# A minibinder against a Planococcaceae DUF5640 protein

The target is a DUF5640 domain-containing protein from Planococcaceae, possibly a single domain of it. Its site consists mostly of β-strands, with hydrophobic and charged side chains exposed.

Target sequence: MKWMRVLPIVLLTFLLAACGDSQLNLEGEWDANGSDGVAGSFDFKNNDLLTMDFGAMKFSYEWEVKGNQLHIVDKKDGEVKRDYFYEIEQHDKENITLYELDEDGKRVEGATIKLSK

Starting binder, a helical design of 82 residues: GSESVKDYTKEEVKEVLRIVRKILGVDVDEIYNKMSILQKRKFIAYLVEKSKGVVLSGEDVIELIKEFFKQNNLEDLEYLLQ

Computed backbone of the complex, before any changes:
Amino acid sequence: MKWMRVLPIVLLTFLLAACGDSQLNLEGEWDANGSDGVAGSFDFKNNDLLTMDFGAMKFSYEWEVKGNQLHIVDKKDGEVKRDYFYEIEQHDKENITLYELDEDGKRVEGATIKLSK
Amino acid sequence: GSESVKDYTKEEVKEVLRIVRKILGVDVDEIYNKMSILQKRKFIAYLVEKSKGVVLSGEDVIELIKEFFKQNNLEDLEYLLQ
Repeated sequence: MKWMRVLPIVLLTFLLAACGDSQLNLEGEWDANGSDGVAGSFDFKNNDLLTMDFGAMKFSYEWEVKGNQLHIVDKKDGEVKRDYFYEIEQHDKENITLYELDEDGKRVEGATIKLSK
Repeated sequence: GSESVKDYTKEEVKEVLRIVRKILGVDVDEIYNKMSILQKRKFIAYLVEKSKGVVLSGEDVIELIKEFFKQNNLEDLEYLLQ
């Protein structure tokens, strides 16, 4: 039965694609330089906590990566109050550009954050 | 003097406003520009002082700004925090 063997191959291909997406790793502390002139330190912790330190002011968010997108979430009492999406462009192990995305998933012109180690 | 409001340079004010705008996704400059000179100075000092030694969420900052509006009779500006 030719058709019964096609299903396992498709499942294996799907699993390999999923593994490829998990290789994007933002974990750790990065120097952050926004196109808006804001500079700071972003610490992506392995417990899904993101800390943004701008010196005089320090903030926290939840974060997750799905494919090439970073999702940053501001929650209060289990409720999402606001969230932000960025497209991730990794240049090398120590240099990433985040592109802010609008509601339609398109890059917002001129809205970037450069992360470096 | 009668007030202990710390003065900030134009560049320090711009930096605070850029940070808050980034955190909230709200045009905080429009809010700031509707304030009097004294209210502007108080607002910047308030945000910096409330941020000392703490980690804030974006919703915490919204609550701080709403409290500032209440204390300074600026509650008519709350619609700009959406």

Binder helix 1 lies against target Val38, Phe54, Met57 and Phe59. A binder loop pairs its backbone with the target strand at Lys58 and Ser60, and helix 4 meets target Asp74, Lys76 and Arg82.

All structures and effects here are computed, and none is confirmed by experiment. Each mutant carries replacements in the template, meaning the best binder so far.

## The strand-pairing loop and helix 4

V55A with L56I is likely a large setback. Both loop residues keep their contacts along target Lys58 to Ser60, while binder Ile23 loses a backbone hydrogen bond to target Tyr61. Alanine may cover the strand less fully, but the contacts hardly explain so large a drop.

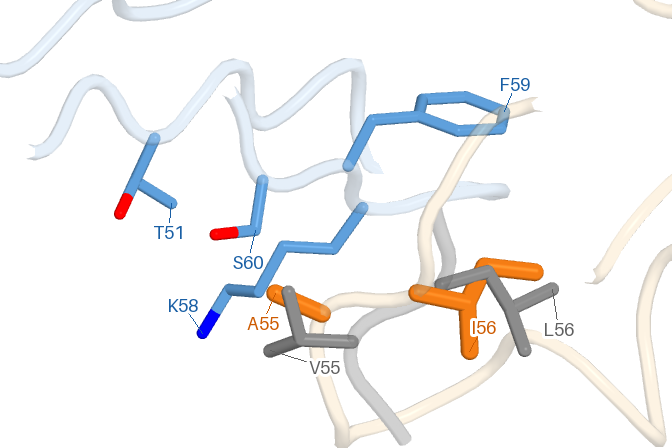
V55A and L56I beside target Lys58, Phe59 and Ser60, with old side chains gray, new ones orange and target residues blue. Here and below, any dashes link polar atoms that lie close in one sampled model; a bond that most other predictions lack is treated as absent in the text.

If the binder undergoes D60S and I62V, its complex is predicted to form about as readily. Binder position 60 has no stable partner before or after, and position 62 only grazes target Arg82, so there seems little to lose. The template stays.

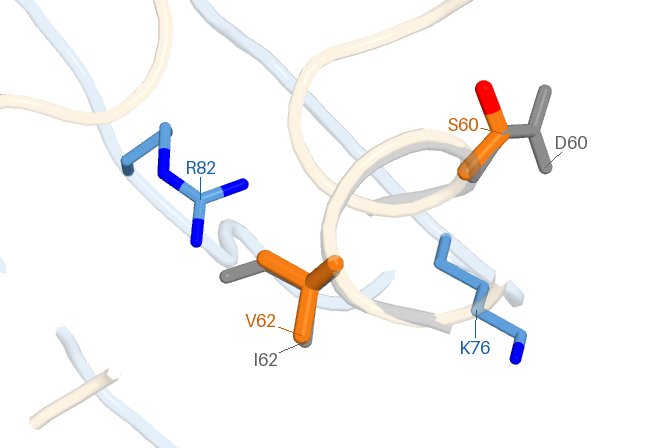
D60S and I62V with target Lys76 and Arg82.

According to the prediction, V16K with E59P makes the binder far worse at holding the target. No reliable placement emerges. In the template, Glu59 forms a salt bridge with target Arg82 and a backbone hydrogen bond to target Asp74. Proline has neither the charge nor an amide hydrogen, though the lysine introduced near target Met57 could also be responsible.

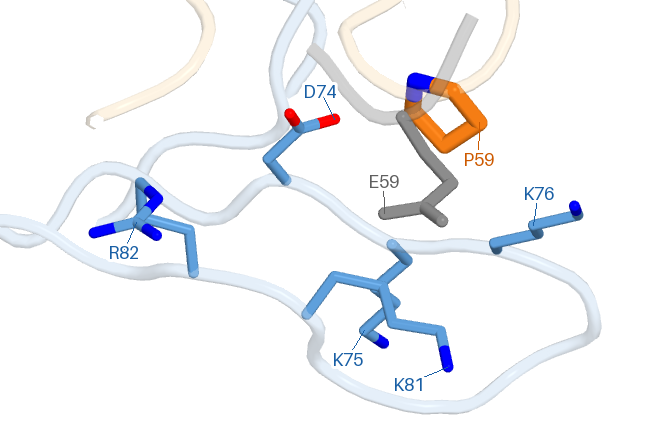
E59P with target Asp74, Lys76, Lys81 and Arg82.

## Helix 1 and the hydrophobic face

Predicted binding after K22Q and I62L: sharply reduced. Binder Lys22 pairs with target Asp36 and leans on target Val38, and glutamine trades both for a hydrogen bond to target Tyr86. That may be poor compensation, although Leu62, still marginal at the interface, could contribute.

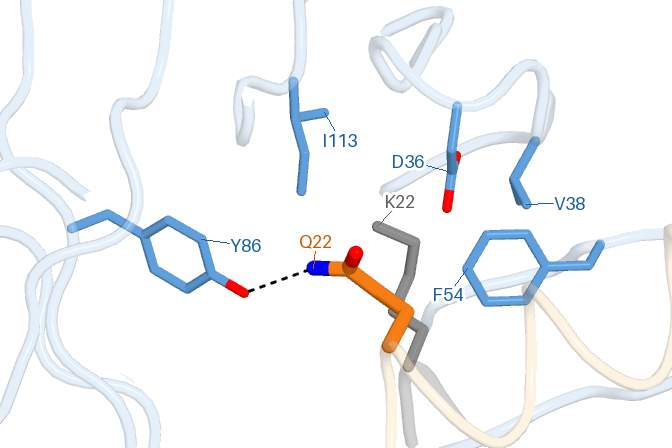
K22Q with target Asp36, Val38 and Tyr86.

S51L with S57D is likely a major setback, leaving the binder's position uncertain. The template's small Ser51 sits against target Met57, where leucine may not fit. Its Ser57 lies near target Asp74, which could repel an aspartate.

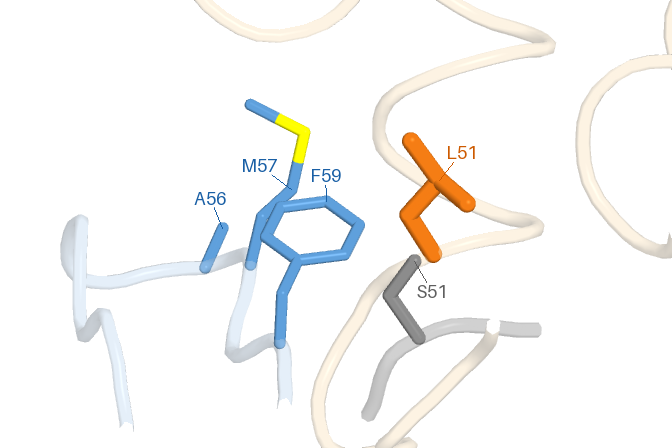
S51L with target Ala56, Met57 and Phe59.

With K22Y and G58W, the complex is expected to form less readily. Binder Tyr22 gives up the salt bridge, reaches target Phe42, Met52, Phe54 and Ile113, and hydrogen-bonds to target Tyr86. Binder Trp58 adds contact with target Arg82, but the binder loses its Ile23 contacts with target Tyr61 and its Glu59 contact with target Lys76. Either bulky ring might be displacing these residues.

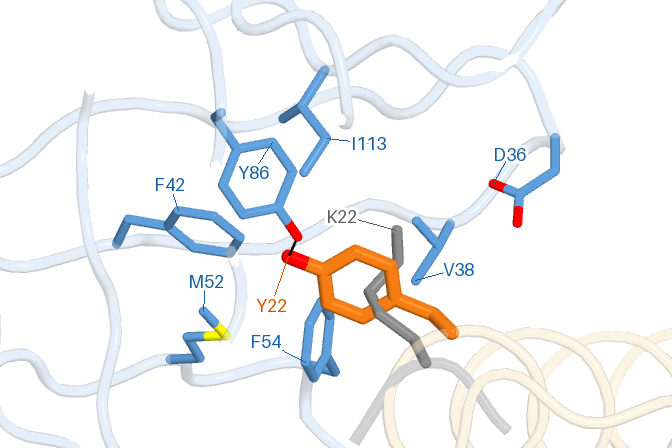
K22Y with target Phe42, Met52, Phe54, Tyr86 and Ile113.

The prediction has I19Q with V55I making the binder much worse at holding the target. No dependable complex is found. Binder Ile19 normally nestles among target Val38, Phe54, Met57 and Phe59, where a polar amide would plausibly be costly to bury.

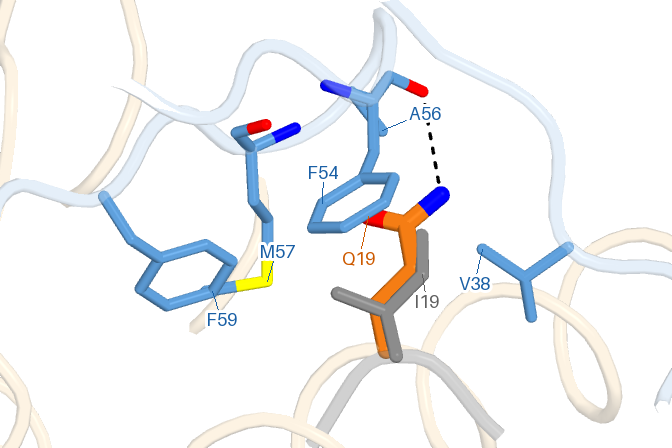
I19Q with target Val38, Phe54, Met57 and Phe59.

Modelled binding after K22F and V55I: improved. Binder Phe22 exchanges the salt bridge for the hydrophobic patch of target Phe42, Met52, Phe54 and Ile113, while still touching target Val38. Unlike tyrosine, it has no hydroxyl to accommodate, which may help it settle. Binder Arg18 gains contact with target Gly37 and a hydrogen bond to the backbone of target Asp36, binder Ile19 leaves target Val38, and Ile55 keeps valine's partners. This mutant becomes the template.

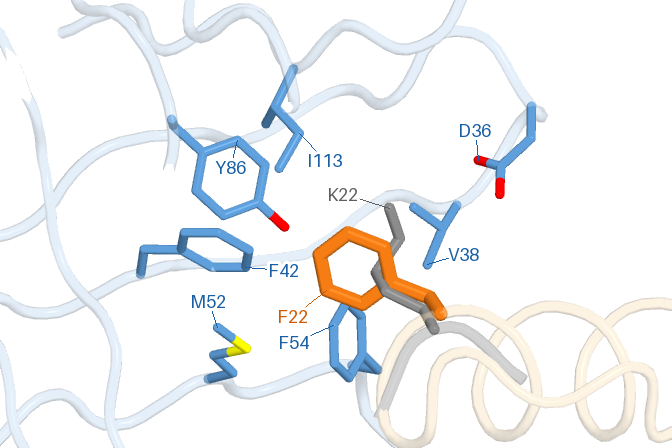
K22F with target Val38, Phe42, Met52, Phe54 and Ile113.

I23S with E59F is likely a severe setback. Binder Ser23 keeps its backbone hydrogen bonds but no longer rests against the rings of target Phe54 and Tyr61. Binder Phe59 cannot form the salt bridge to target Arg82, and binder Arg18 releases target Asp36. New hydrogen bonds elsewhere apparently do not make up for these losses.

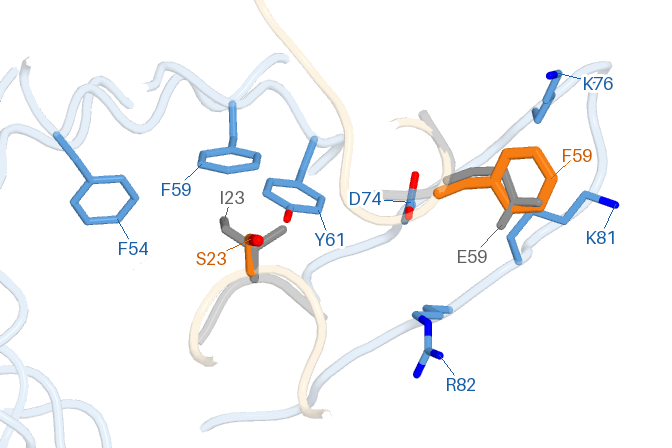
I23S and E59F with target Phe54, Tyr61, Asp74 and Arg82.

## The loop and the flanks of the site

If the binder takes V54F and E63P, the complex is predicted to form less readily. Before and after, these positions only brush target Lys58 and Lys76, respectively. Binder Arg18 and Ile23 lose hydrogen bonds to target Asp36 and Tyr61, suggesting an indirect effect, perhaps proline distorting helix 4.

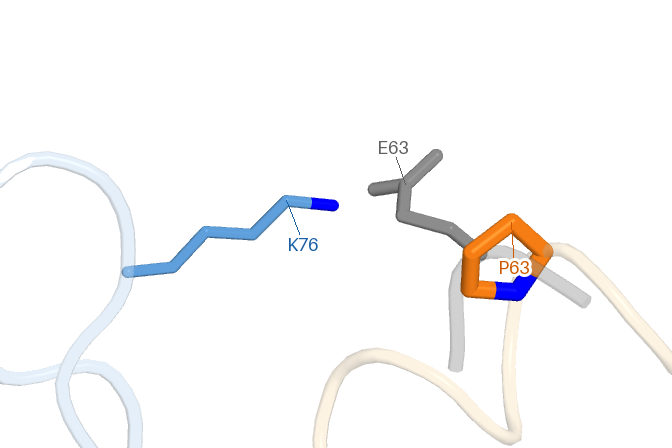
E63P with target Lys76.

According to the prediction, I55V with L56M leaves the binder no better or worse at holding the target. Strand pairing and contact with target Phe59 persist, and the template is kept. That valine can return here hints that Phe22 supplies most of the earlier gain.

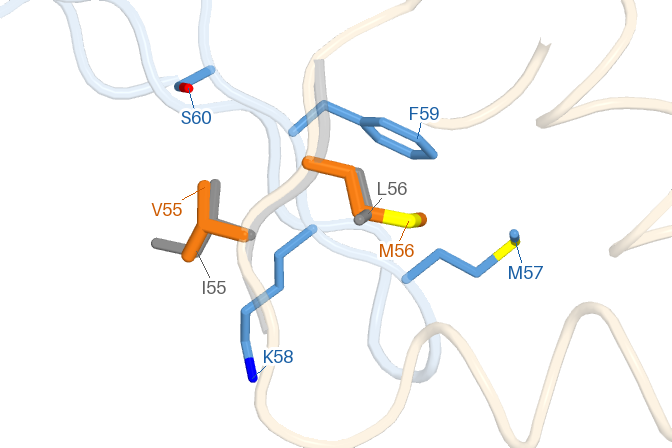
I55V and L56M with target Lys58, Phe59 and Ser60.

Computed binding after L47N and I55M: reduced. Binder Met55 keeps the strand contacts and extends to target Thr51, yet binder Arg18 parts from target Asp36 and Val38. Position 47 scarcely meets the target, so asparagine may instead unsettle the binder's own packing around helix 3.

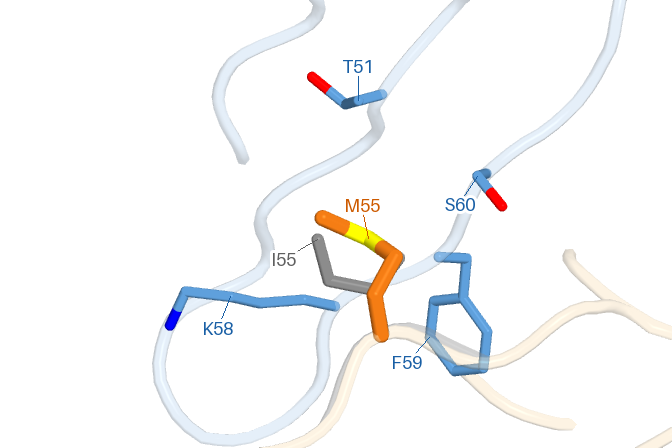
I55M with target Thr51, Lys58, Phe59 and Ser60.

E15Q with R18H is likely a setback. The binder's shorter His18 retains target Val38 but loses Asp36 and Gly37, while position 15 stays peripheral. Binder Phe22 also loses target Val38, and binder Ile23 loses target Phe54, so helix 1 may sit less snugly.

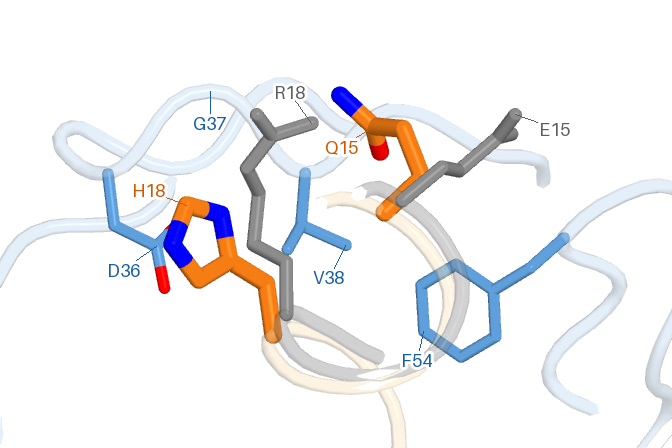
E15Q and R18H with target Asp36, Gly37, Val38 and Phe54.

After I23L and G58L, the complex is expected to form far less readily, and its arrangement is unresolved. Leucine's different branching may fit poorly among target Phe54, Phe59 and Tyr61. A side chain at binder position 58 could also crowd the backbone's approach to target Asp74.

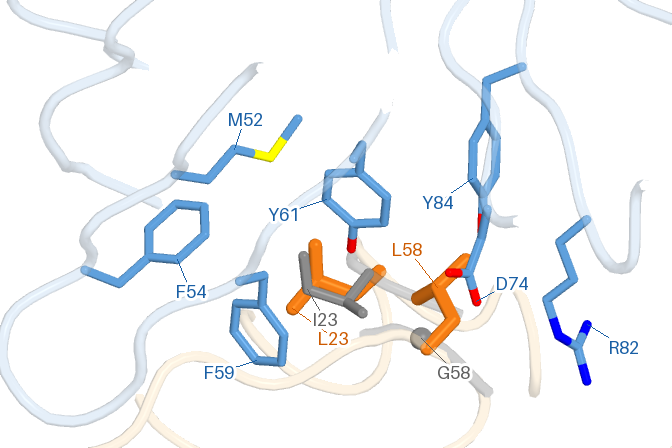
I23L and G58L with target Phe54, Phe59, Tyr61 and Asp74.

By the prediction, R18H with L56K leaves the binder's hold about the same. Binder His18 touches only target Gly37, and binder Lys56 loses its strand pairing. Binder Val54 now lies along target Lys58 to Ser60, which may compensate. Neither Arg18 nor Leu56 appears indispensable, though both remain in the template.

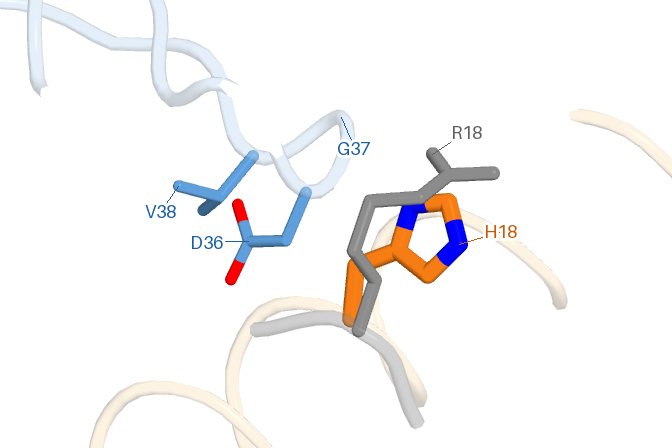
R18H with target Asp36, Gly37 and Val38.

## Around the end of helix 1

Predicted binding after G25M and E59I: essentially unchanged. Binder Met25 reaches target Tyr84 and Glu100, where glycine only skims the tyrosine. Binder Ile59 loses the salt bridge to target Arg82 but also removes a negative charge beside target Asp74. Gains and losses may cancel, and the template stands.

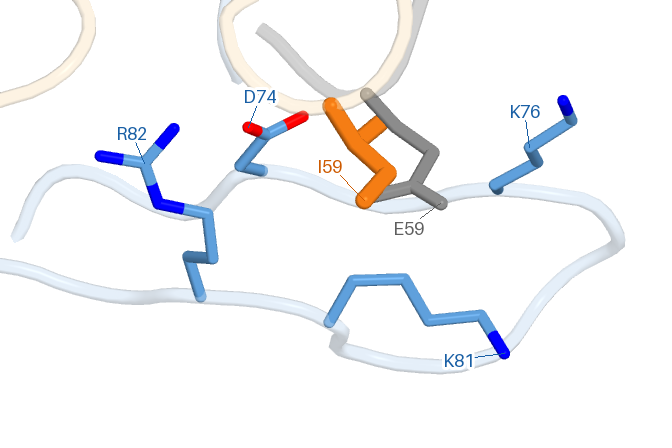
E59I with target Asp74, Lys76, Lys81 and Arg82.

G25K with I62V is likely an improvement. Binder Lys25 lies against target Tyr84, hydrogen-bonds to target Tyr86 and forms a salt bridge with target Glu100, adding polar interactions that methionine lacks. Binder Val62 stays marginal and also appears in an earlier neutral pair, so lysine is the more plausible cause. Binder Ile23 loses its hydrogen bond to target Tyr61, which thus seems dispensable. Both replacements enter the template.

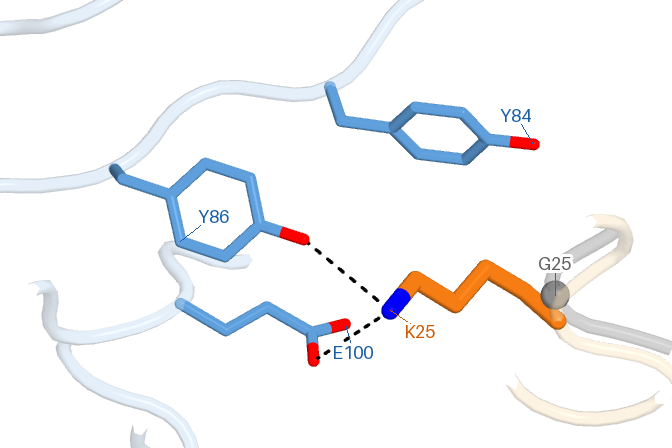
G25K with target Tyr84, Tyr86 and Glu100.

If the binder undergoes I23V and D76H, the complex is predicted to form about as readily. Binder Val23 loses target Phe54 and Tyr61 but keeps Phe59 and the backbone bond to Tyr84. Binder position 76 has no lasting target contact either way. Valine's isoleucine-like branching may explain the tolerance, and the template is unchanged.

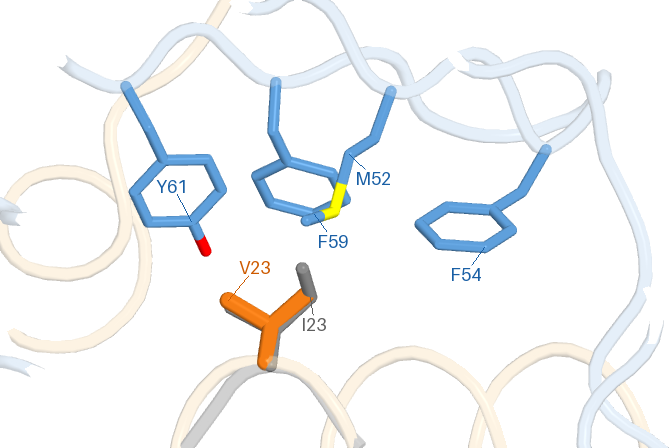
I23V with target Phe54, Phe59 and Tyr61.

## The whole interface

The best design carries K22F, G25K, V55I and I62V. It is predicted to bind far better than the start, with a confidently modelled interface.

Final sequence: GSESVKDYTKEEVKEVLRIVRFILKVDVDEIYNKMSILQKRKFIAYLVEKSKGVILSGEDVVELIKEFFKQNNLEDLEYLLQ

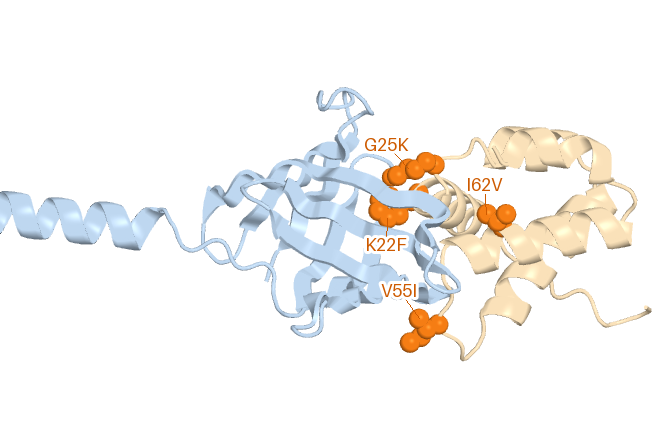
The final complex, with the target pale blue, the binder pale orange and side chains that differ from the start as orange spheres.

The predictions favor a hydrophobic face on binder helix 1, although paired replacements make each preference an inference. Binder Ile19 and Val20 cover target Met57, phenylalanine at 22 meets target Phe42, Met52, Phe54 and Ile113, and isoleucine or valine at 23 rests on target Phe59. Just beyond the helix, lysine at 25 suits target Tyr84, Tyr86 and Glu100.

Elsewhere on the binder, they favor valine or isoleucine at 55 against the target strand, a small residue at 51, and glycine at 58 beside target Asp74. Binder Arg18, Leu56 and Glu59 make clear contacts but can be replaced in some combinations. The changes to avoid are those seen in mutants predicted to bind worse: polar residues at 16, 19, 23 or 47, glutamine at 22, bulk at 51 or 58, aspartate at 57, and proline in helix 4.